# Mutating a nanobody against an Mrr-like domain protein

The target is the restriction system protein Mrr-like N-terminal domain-containing protein from a Poribacteria bacterium.

Target sequence: MSITGKKELEKPILEILADGKEWERMALVVELASRLSLTDAELSEGLGGRHAETISKSKLYRYANRAMEDLQVDGFIENPEHGIWRIKT

Starting nanobody, numbered sequentially along the chain: QVQLVESGGGLVQPRGSLRLSCAASGFISDILFMSWYRQAPGKEREMVSTIFRDDSRTNYSDSVKGRFTISRDNAKNTVYLHMNSLKPEDTAVYYCNAISLDENPWGQGTQVTVSS

Folding the sequences together gives this model.
Amino acid sequence: MSITGKKELEKPILEILADGKEWERMALVVELASRLSLTDAELSEGLGGRHAETISKSKLYRYANRAMEDLQVDGFIENPEHGIWRIKT
Amino acid sequence: QVQLVESGGGLVQPRGSLRLSCAASGFISDILFMSWYRQAPGKEREMVSTIFRDDSRTNYSDSVKGRFTISRDNAKNTVYLHMNSLKPEDTAVYYCNAISLDENPWGQGTQVTVSS
Repeated sequence: MSITGKKELEKPILEILADGKEWERMALVVELASRLSLTDAELSEGLGGRHAETISKSKLYRYANRAMEDLQVDGFIENPEHGIWRIKT
Repeated sequence: QVQLVESGGGLVQPRGSLRLSCAASGFISDILFMSWYRQAPGKEREMVSTIFRDDSRTNYSDSVKGRFTISRDNAKNTVYLHMNSLKPEDTAVYYCNAISLDENPWGQGTQVTVSS
């Protein structure tokens, strides 16, 4: 599966946060990769042939961050502490 | 716009049971999942249970697992919270919430009081 943009990540991000728990950013992105069944090759897309050694350098991480920013601005999620995310209450 | 109306709250004895209802109306086809939250005096609003529209998957907070059951009646566009083995610690205002990609509406809340 290839990730074509941040928009397709909004639904799965909301579904992860539906348990009502606080999620550390990296844990959320790791869970997202798992639910989307992404391979190492898919995580490395857009790195000019380089392997993504960590998720923080991946296309998924960049798009997930952008999707989360949009969801926050639109009033769906909140950042109660640095790096911690949950459904907005 | 989605509107949510809770009902079924009240005063109940410890170890008693209660059923809360959340009726949804408006543009409900876009809802991804619906949840029950609760807020006790002086505490933050916390998730109690969630039910997903597409696959009816459910989540429960650890404090209510085995005692509460969430369910949905699609014909009535209503989500229920069946609360059993109630404890004084369950005393709170219970809120219904829905998440779609367009909005995050909340109901007005219904009071549940479990007294000794």

All structures and binding effects here come from computation, not measurement.

## F52M

What happens when flexible methionine replaces the aromatic F52 in the binder's CDR2 loop?

Result: The mutation is predicted to destabilize the complex greatly, so the starting design remains the baseline. F52 lies against target E15 and A18, whereas the mutant cannot be placed reliably. A flat, rigid ring may suit this helix surface better.

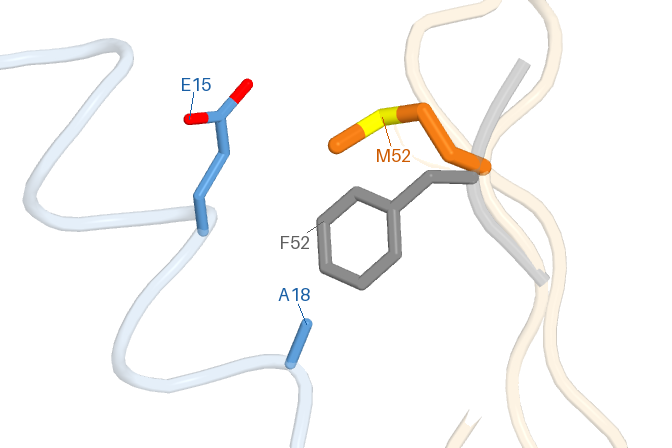
F52M overlaid on the baseline pose, with the old side chain gray, the new one orange and target E15 and A18 blue. Throughout, dashed lines are the polar contacts of just the one model drawn; the description keeps to bonds found in a majority of the models.

## F33K

Can CDR1 take a charged lysine in place of phenylalanine?

Result: This design ranks far lower. F33 covers target L14 and A18, and with lysine no dependable binding mode emerges. That nonpolar patch probably offers little to compensate for burying a charge.

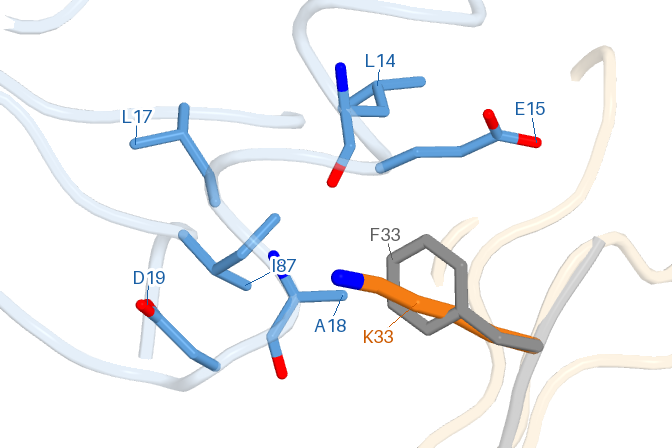
F33K overlaid on the baseline pose, near target L14, A18 and I87.

## N59G

Does it matter if position 59 in CDR2 loses its side chain?

Result: The modelled interface deteriorates. N59 rests against target D19, while glycine keeps no consistent contact. The lost packing, or a looser backbone, may be the cost.

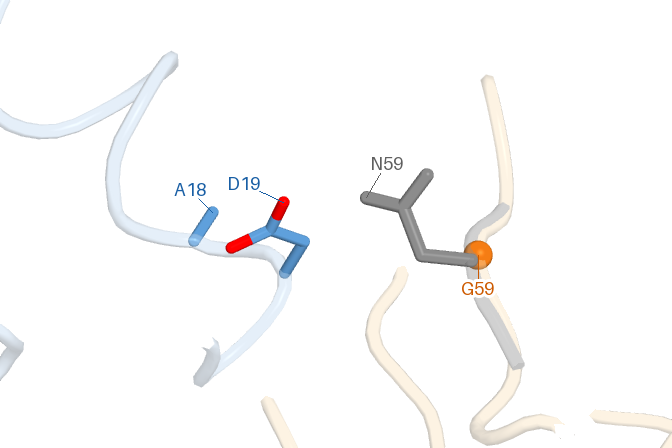
N59G beside target A18 and D19.

## D54G

How does glycine fare at D54, also in CDR2?

Result: The mutation is predicted to be harmless, though it is not kept. D54 only grazes target K11, so there seems little to lose when glycine gives up that contact.

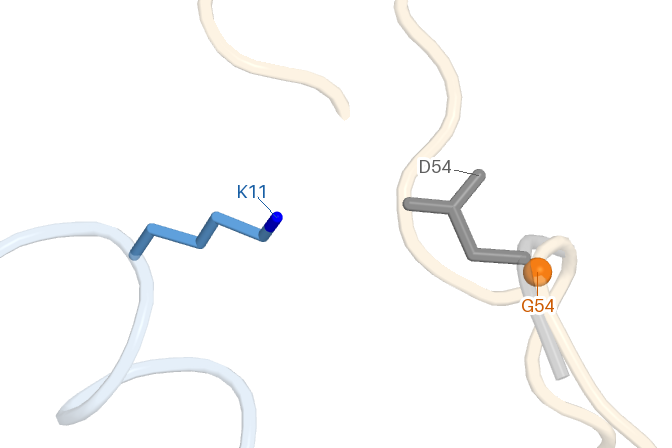
D54G beside target K11.

## S100K

What if a small CDR3 serine becomes a long, positive lysine?

Result: The calculation disfavors it. Both residues merely brush target F76, so the contacts do not explain the drop.

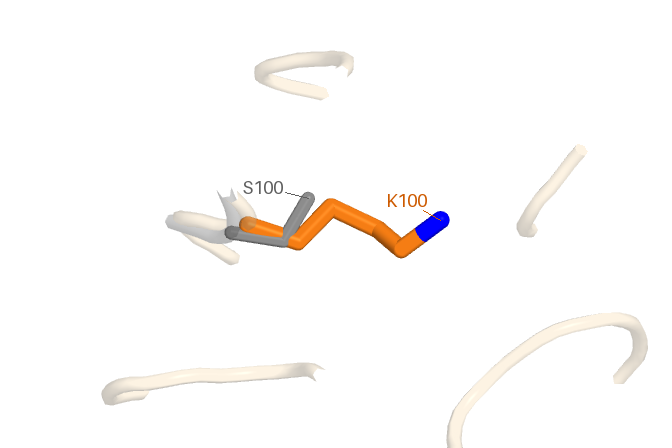
S100K, with no target residue close enough to draw.

## F33V

Can valine, which is also hydrophobic, stand in for F33 in CDR1?

Result: Valine is predicted to be very harmful. The ring's packing against target L14 and A18 gives way to an uncertain placement of the binder. Since lysine and valine both fare badly, size and shape probably matter alongside hydrophobicity.

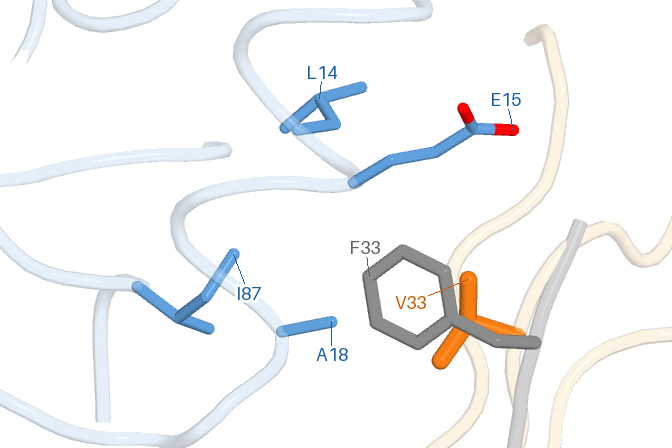
F33V overlaid on the baseline pose, near target L14, E15, A18 and I87.

## N59T

What does threonine, another small polar residue, do at N59 in CDR2?

Result: The ranking hardly moves, and N59 stays. Threonine trades packing on target D19 for light contact with target A18 and D19. Compared with glycine, this suggests that a modest side chain is enough.

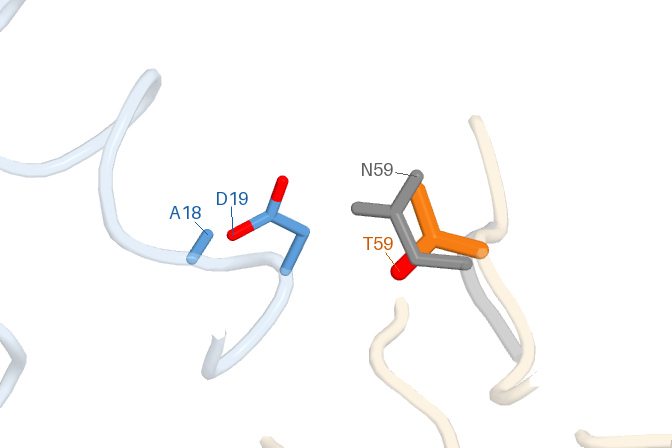
N59T beside target A18 and D19.

## F52L

Is branched, nonpolar leucine a substitute for the CDR2 ring at F52?

Result: The design is strongly disfavored by the calculation. No convincing arrangement replaces the one with F52 against target E15 and A18. Like methionine, leucine may lack the broad face that fits there.

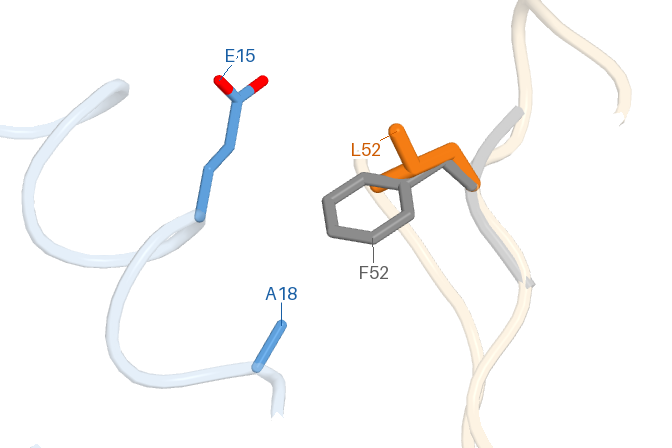
F52L overlaid on the baseline pose, near target E15 and A18.

## L32I

What comes of swapping a CDR1 leucine for its isomer, isoleucine?

Result: The mutation is predicted to stabilize the complex, and this design becomes the baseline. L32 contacts target K11, while I32 reaches both K11 and E15, one helical turn apart. Moving the branch point apparently lets it lie along more of the helix.

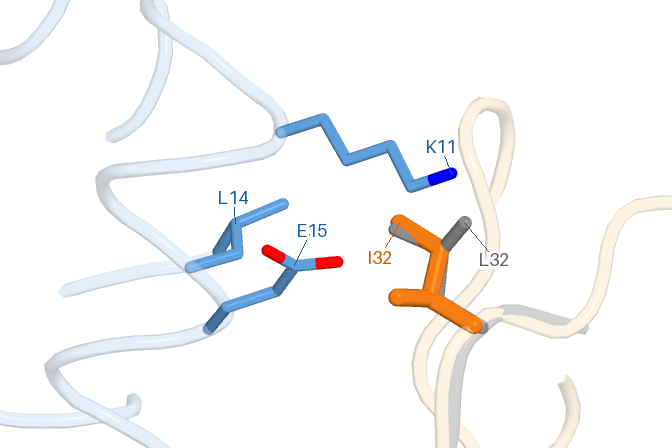
L32I beside target K11, L14 and E15.

## F52L with I32

With I32 in place, how does leucine do at position 52?

Result: It again ranks far lower. The baseline still sets F52 against target E15 and A18, and the mutant has no reliable pose. The added CDR1 contact does not appear to make up for the ring.

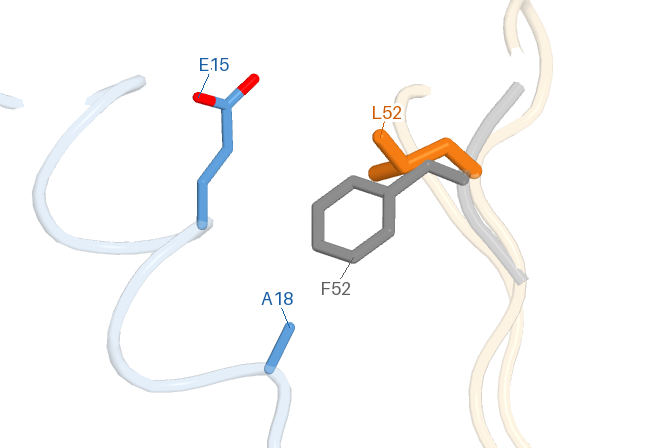
F52L overlaid on the I32 baseline's pose, near target E15 and A18.

## R57Q

What happens when neutral glutamine replaces a CDR2 arginine?

Result: The predicted effect is neutral, so R57 is retained. It sits near the similarly positive target R35, while glutamine makes no lasting contact. Any repulsion between the arginines is probably weak.

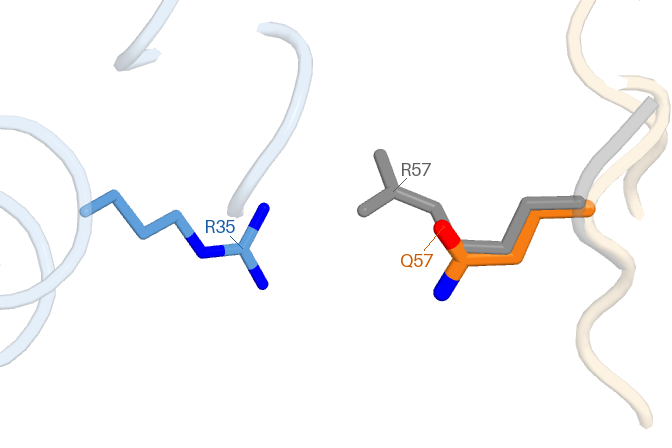
R57Q beside target R35.

## S100T

Does adding a methyl group to S100 in CDR3 make a difference?

Result: The design ranks about level with the baseline and is set aside. Threonine, like serine, only skims target F76, so the methyl seems to find nothing new to pack against.

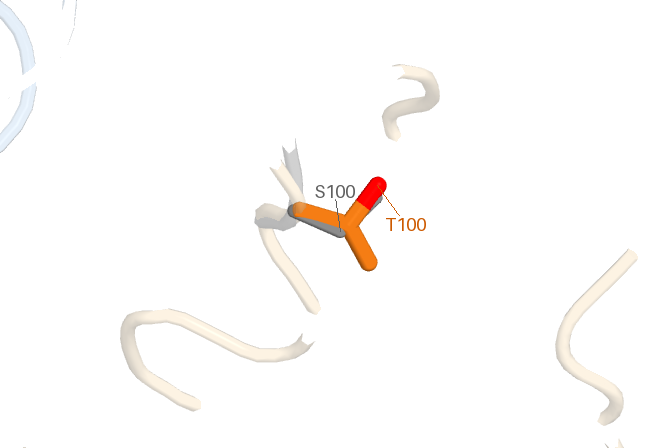
S100T, with no target residue within drawing range.

## I99D

How does CDR3 respond to an acidic aspartate in place of I99?

Result: The modelled interface deteriorates sharply. I99 nestles among target L14, F76 and I87, and the mutant cannot be positioned with confidence. Stripping water from a carboxylate to enter this hydrophobic cluster is likely to be costly.

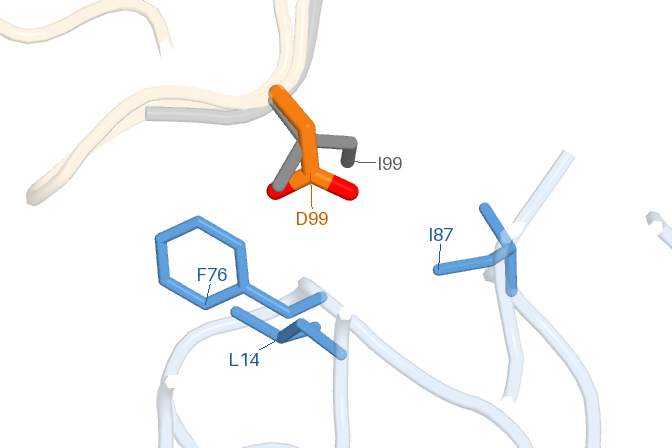
I99D overlaid on the baseline pose, near target L14, F76 and I87.

## L101S

What if the CDR3 leucine at 101 shrinks to a polar serine?

Result: This is predicted to be harmless, and the baseline stands. Either residue makes only glancing contact with target F76, suggesting that leucine contributes little in this design.

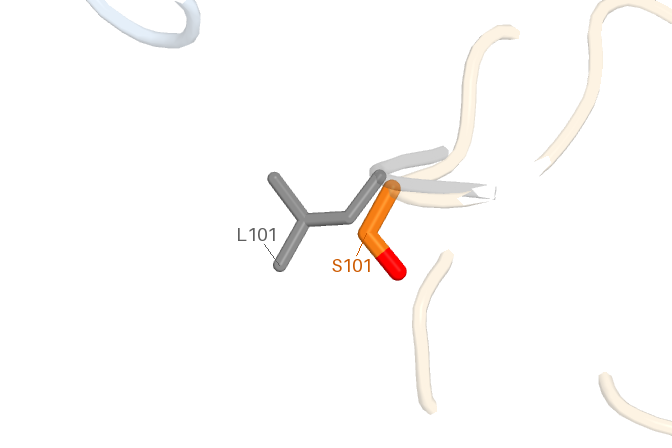
L101S, with no target residue near enough to show.

## D102E

Does lengthening an acidic CDR3 side chain by one carbon matter?

Result: The ranking is essentially unchanged, and D102 stays. Both acids scarcely reach target F76. Binder L101 gains packing against target E10, but with no evident benefit.

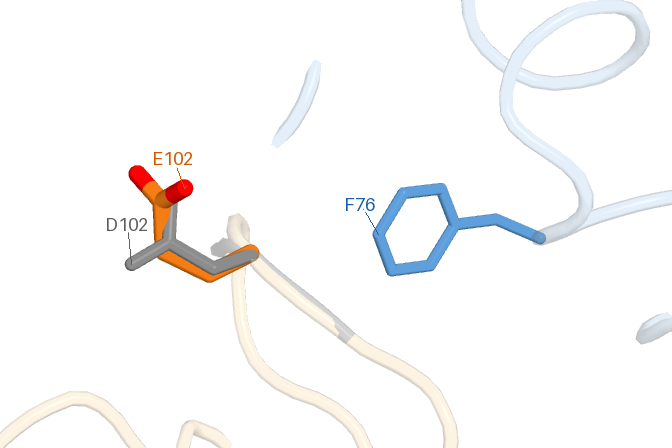
D102E beside target F76.

## N104M

What follows when methionine replaces the polar N104 in CDR3?

Result: The modelled interface improves, and M104 joins I32 in the baseline. N104 contacts target F76 and hydrogen-bonds to the backbone of target K88; methionine gives up that bond and packs against both residues. Elsewhere, binder L101 gains contact with target E10, and binder W106 loses contact with target T89. The wider nonpolar packing plausibly outweighs the losses.

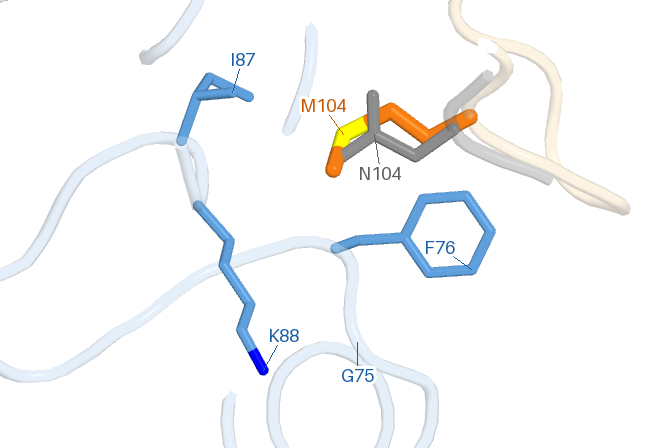
N104M beside target G75, F76, I87 and K88.

## F52M with I32 and M104

How does methionine at position 52 fare on this baseline?

Result: The design ranks lower and is dropped. This time M52 keeps the contacts with target E15 and A18, and binder F33 gains one with target I87. However, the salt bridge from binder E44 to target R86 disappears, as does packing of binder R45 on target T89 and binder M47 on target D19. Binder D54 also approaches the like-charged target E15. The ring may therefore help seat the whole nanobody.

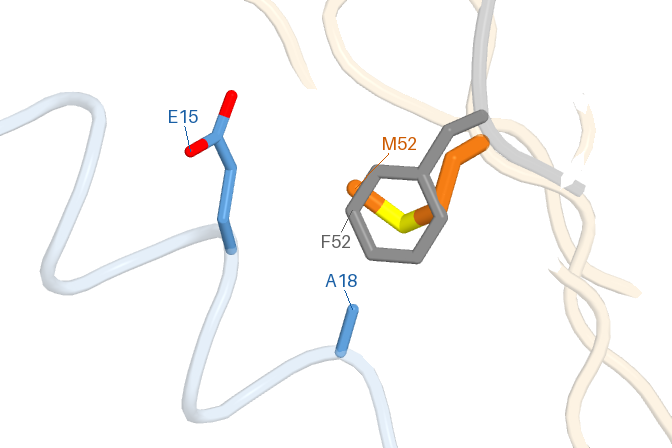
F52M beside target E15 and A18.

## T50I

Can isoleucine replace the similarly branched T50 in CDR2?

Result: The mutation is predicted to destabilize the complex severely. T50 hydrogen-bonds to the backbone of target A18, and the mutant finds no trustworthy pose. Isoleucine lacks the hydroxyl and is bulkier, and either difference could be responsible.

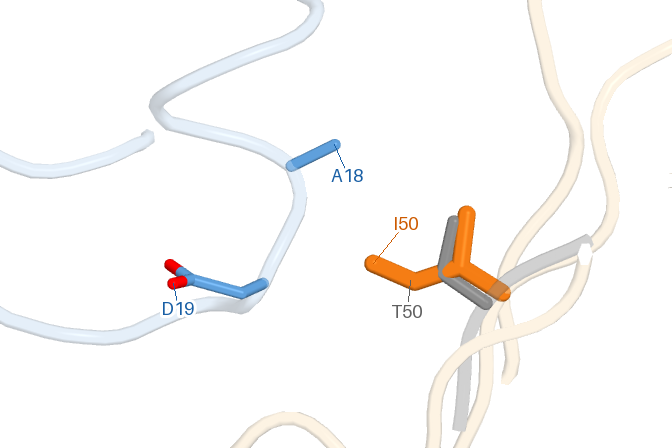
T50I overlaid on the baseline pose, near target A18 and D19.

## I99V

What does trimming one carbon from I99 in CDR3 do?

Result: The calculation favors valine, which is carried forward. I99 touches target L14 and I87; V99 keeps only L14, while binder M104 now reaches target I87. The smaller residue may make room for methionine while keeping the site nonpolar.

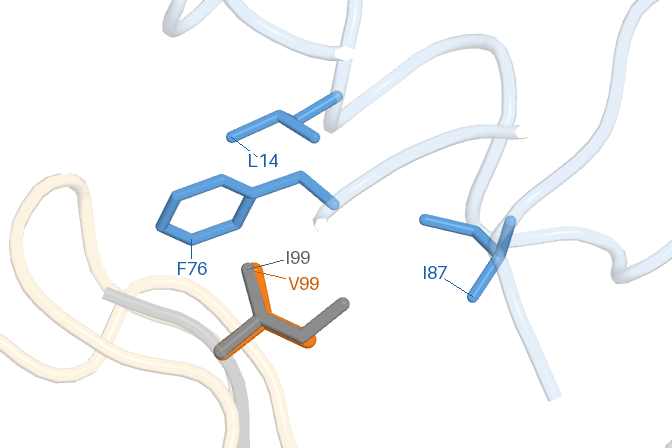
I99V beside target L14, F76 and I87.

## L32I, N104M and I99V together

The best design overall carries these three mutations. It ranks far higher than the start, and its interface is predicted with confidence.

Final sequence: QVQLVESGGGLVQPRGSLRLSCAASGFISDIIFMSWYRQAPGKEREMVSTIFRDDSRTNYSDSVKGRFTISRDNAKNTVYLHMNSLKPEDTAVYYCNAVSLDEMPWGQGTQVTVSS

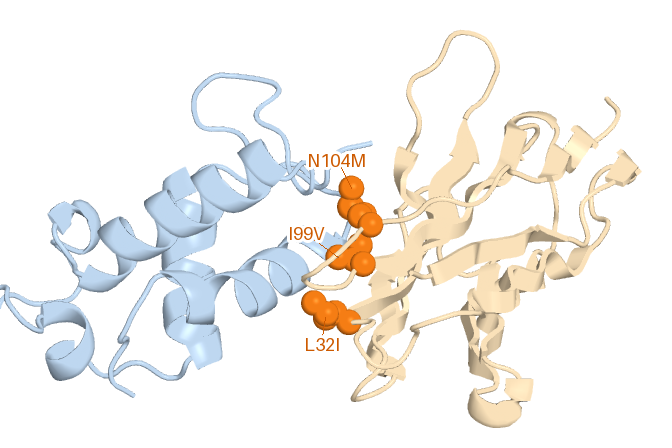
The whole final complex, with the target pale blue, the binder pale orange and the L32I, I99V and N104M side chains as orange spheres.

The predictions favor a binder that grips the target helix around L14, E15 and A18 with phenylalanines at 33 and 52 and a hydrogen-bonding threonine at 50. Isoleucine at 32 extends that coverage across target K11 and E15, and a small polar side chain at 59 suits target D19. In CDR3, they favor compact, nonpolar valine at 99 against target L14, paired with methionine at 104 against target F76, I87 and K88. The framework also contacts the target through Y37, E44, R45 and M47, though no mutation tests these positions.

Binder positions 54, 57, 101 and 102 tolerate the mutations tried, although in the final model D54 forms a salt bridge with target K11 and L101 lies against target E10 and K11, so that freedom may not carry over. The calculations advise against replacing either phenylalanine with a non-aromatic residue, putting charge into the hydrophobic contacts at 33 or 99, and using isoleucine at 50, glycine at 59 or lysine at 100.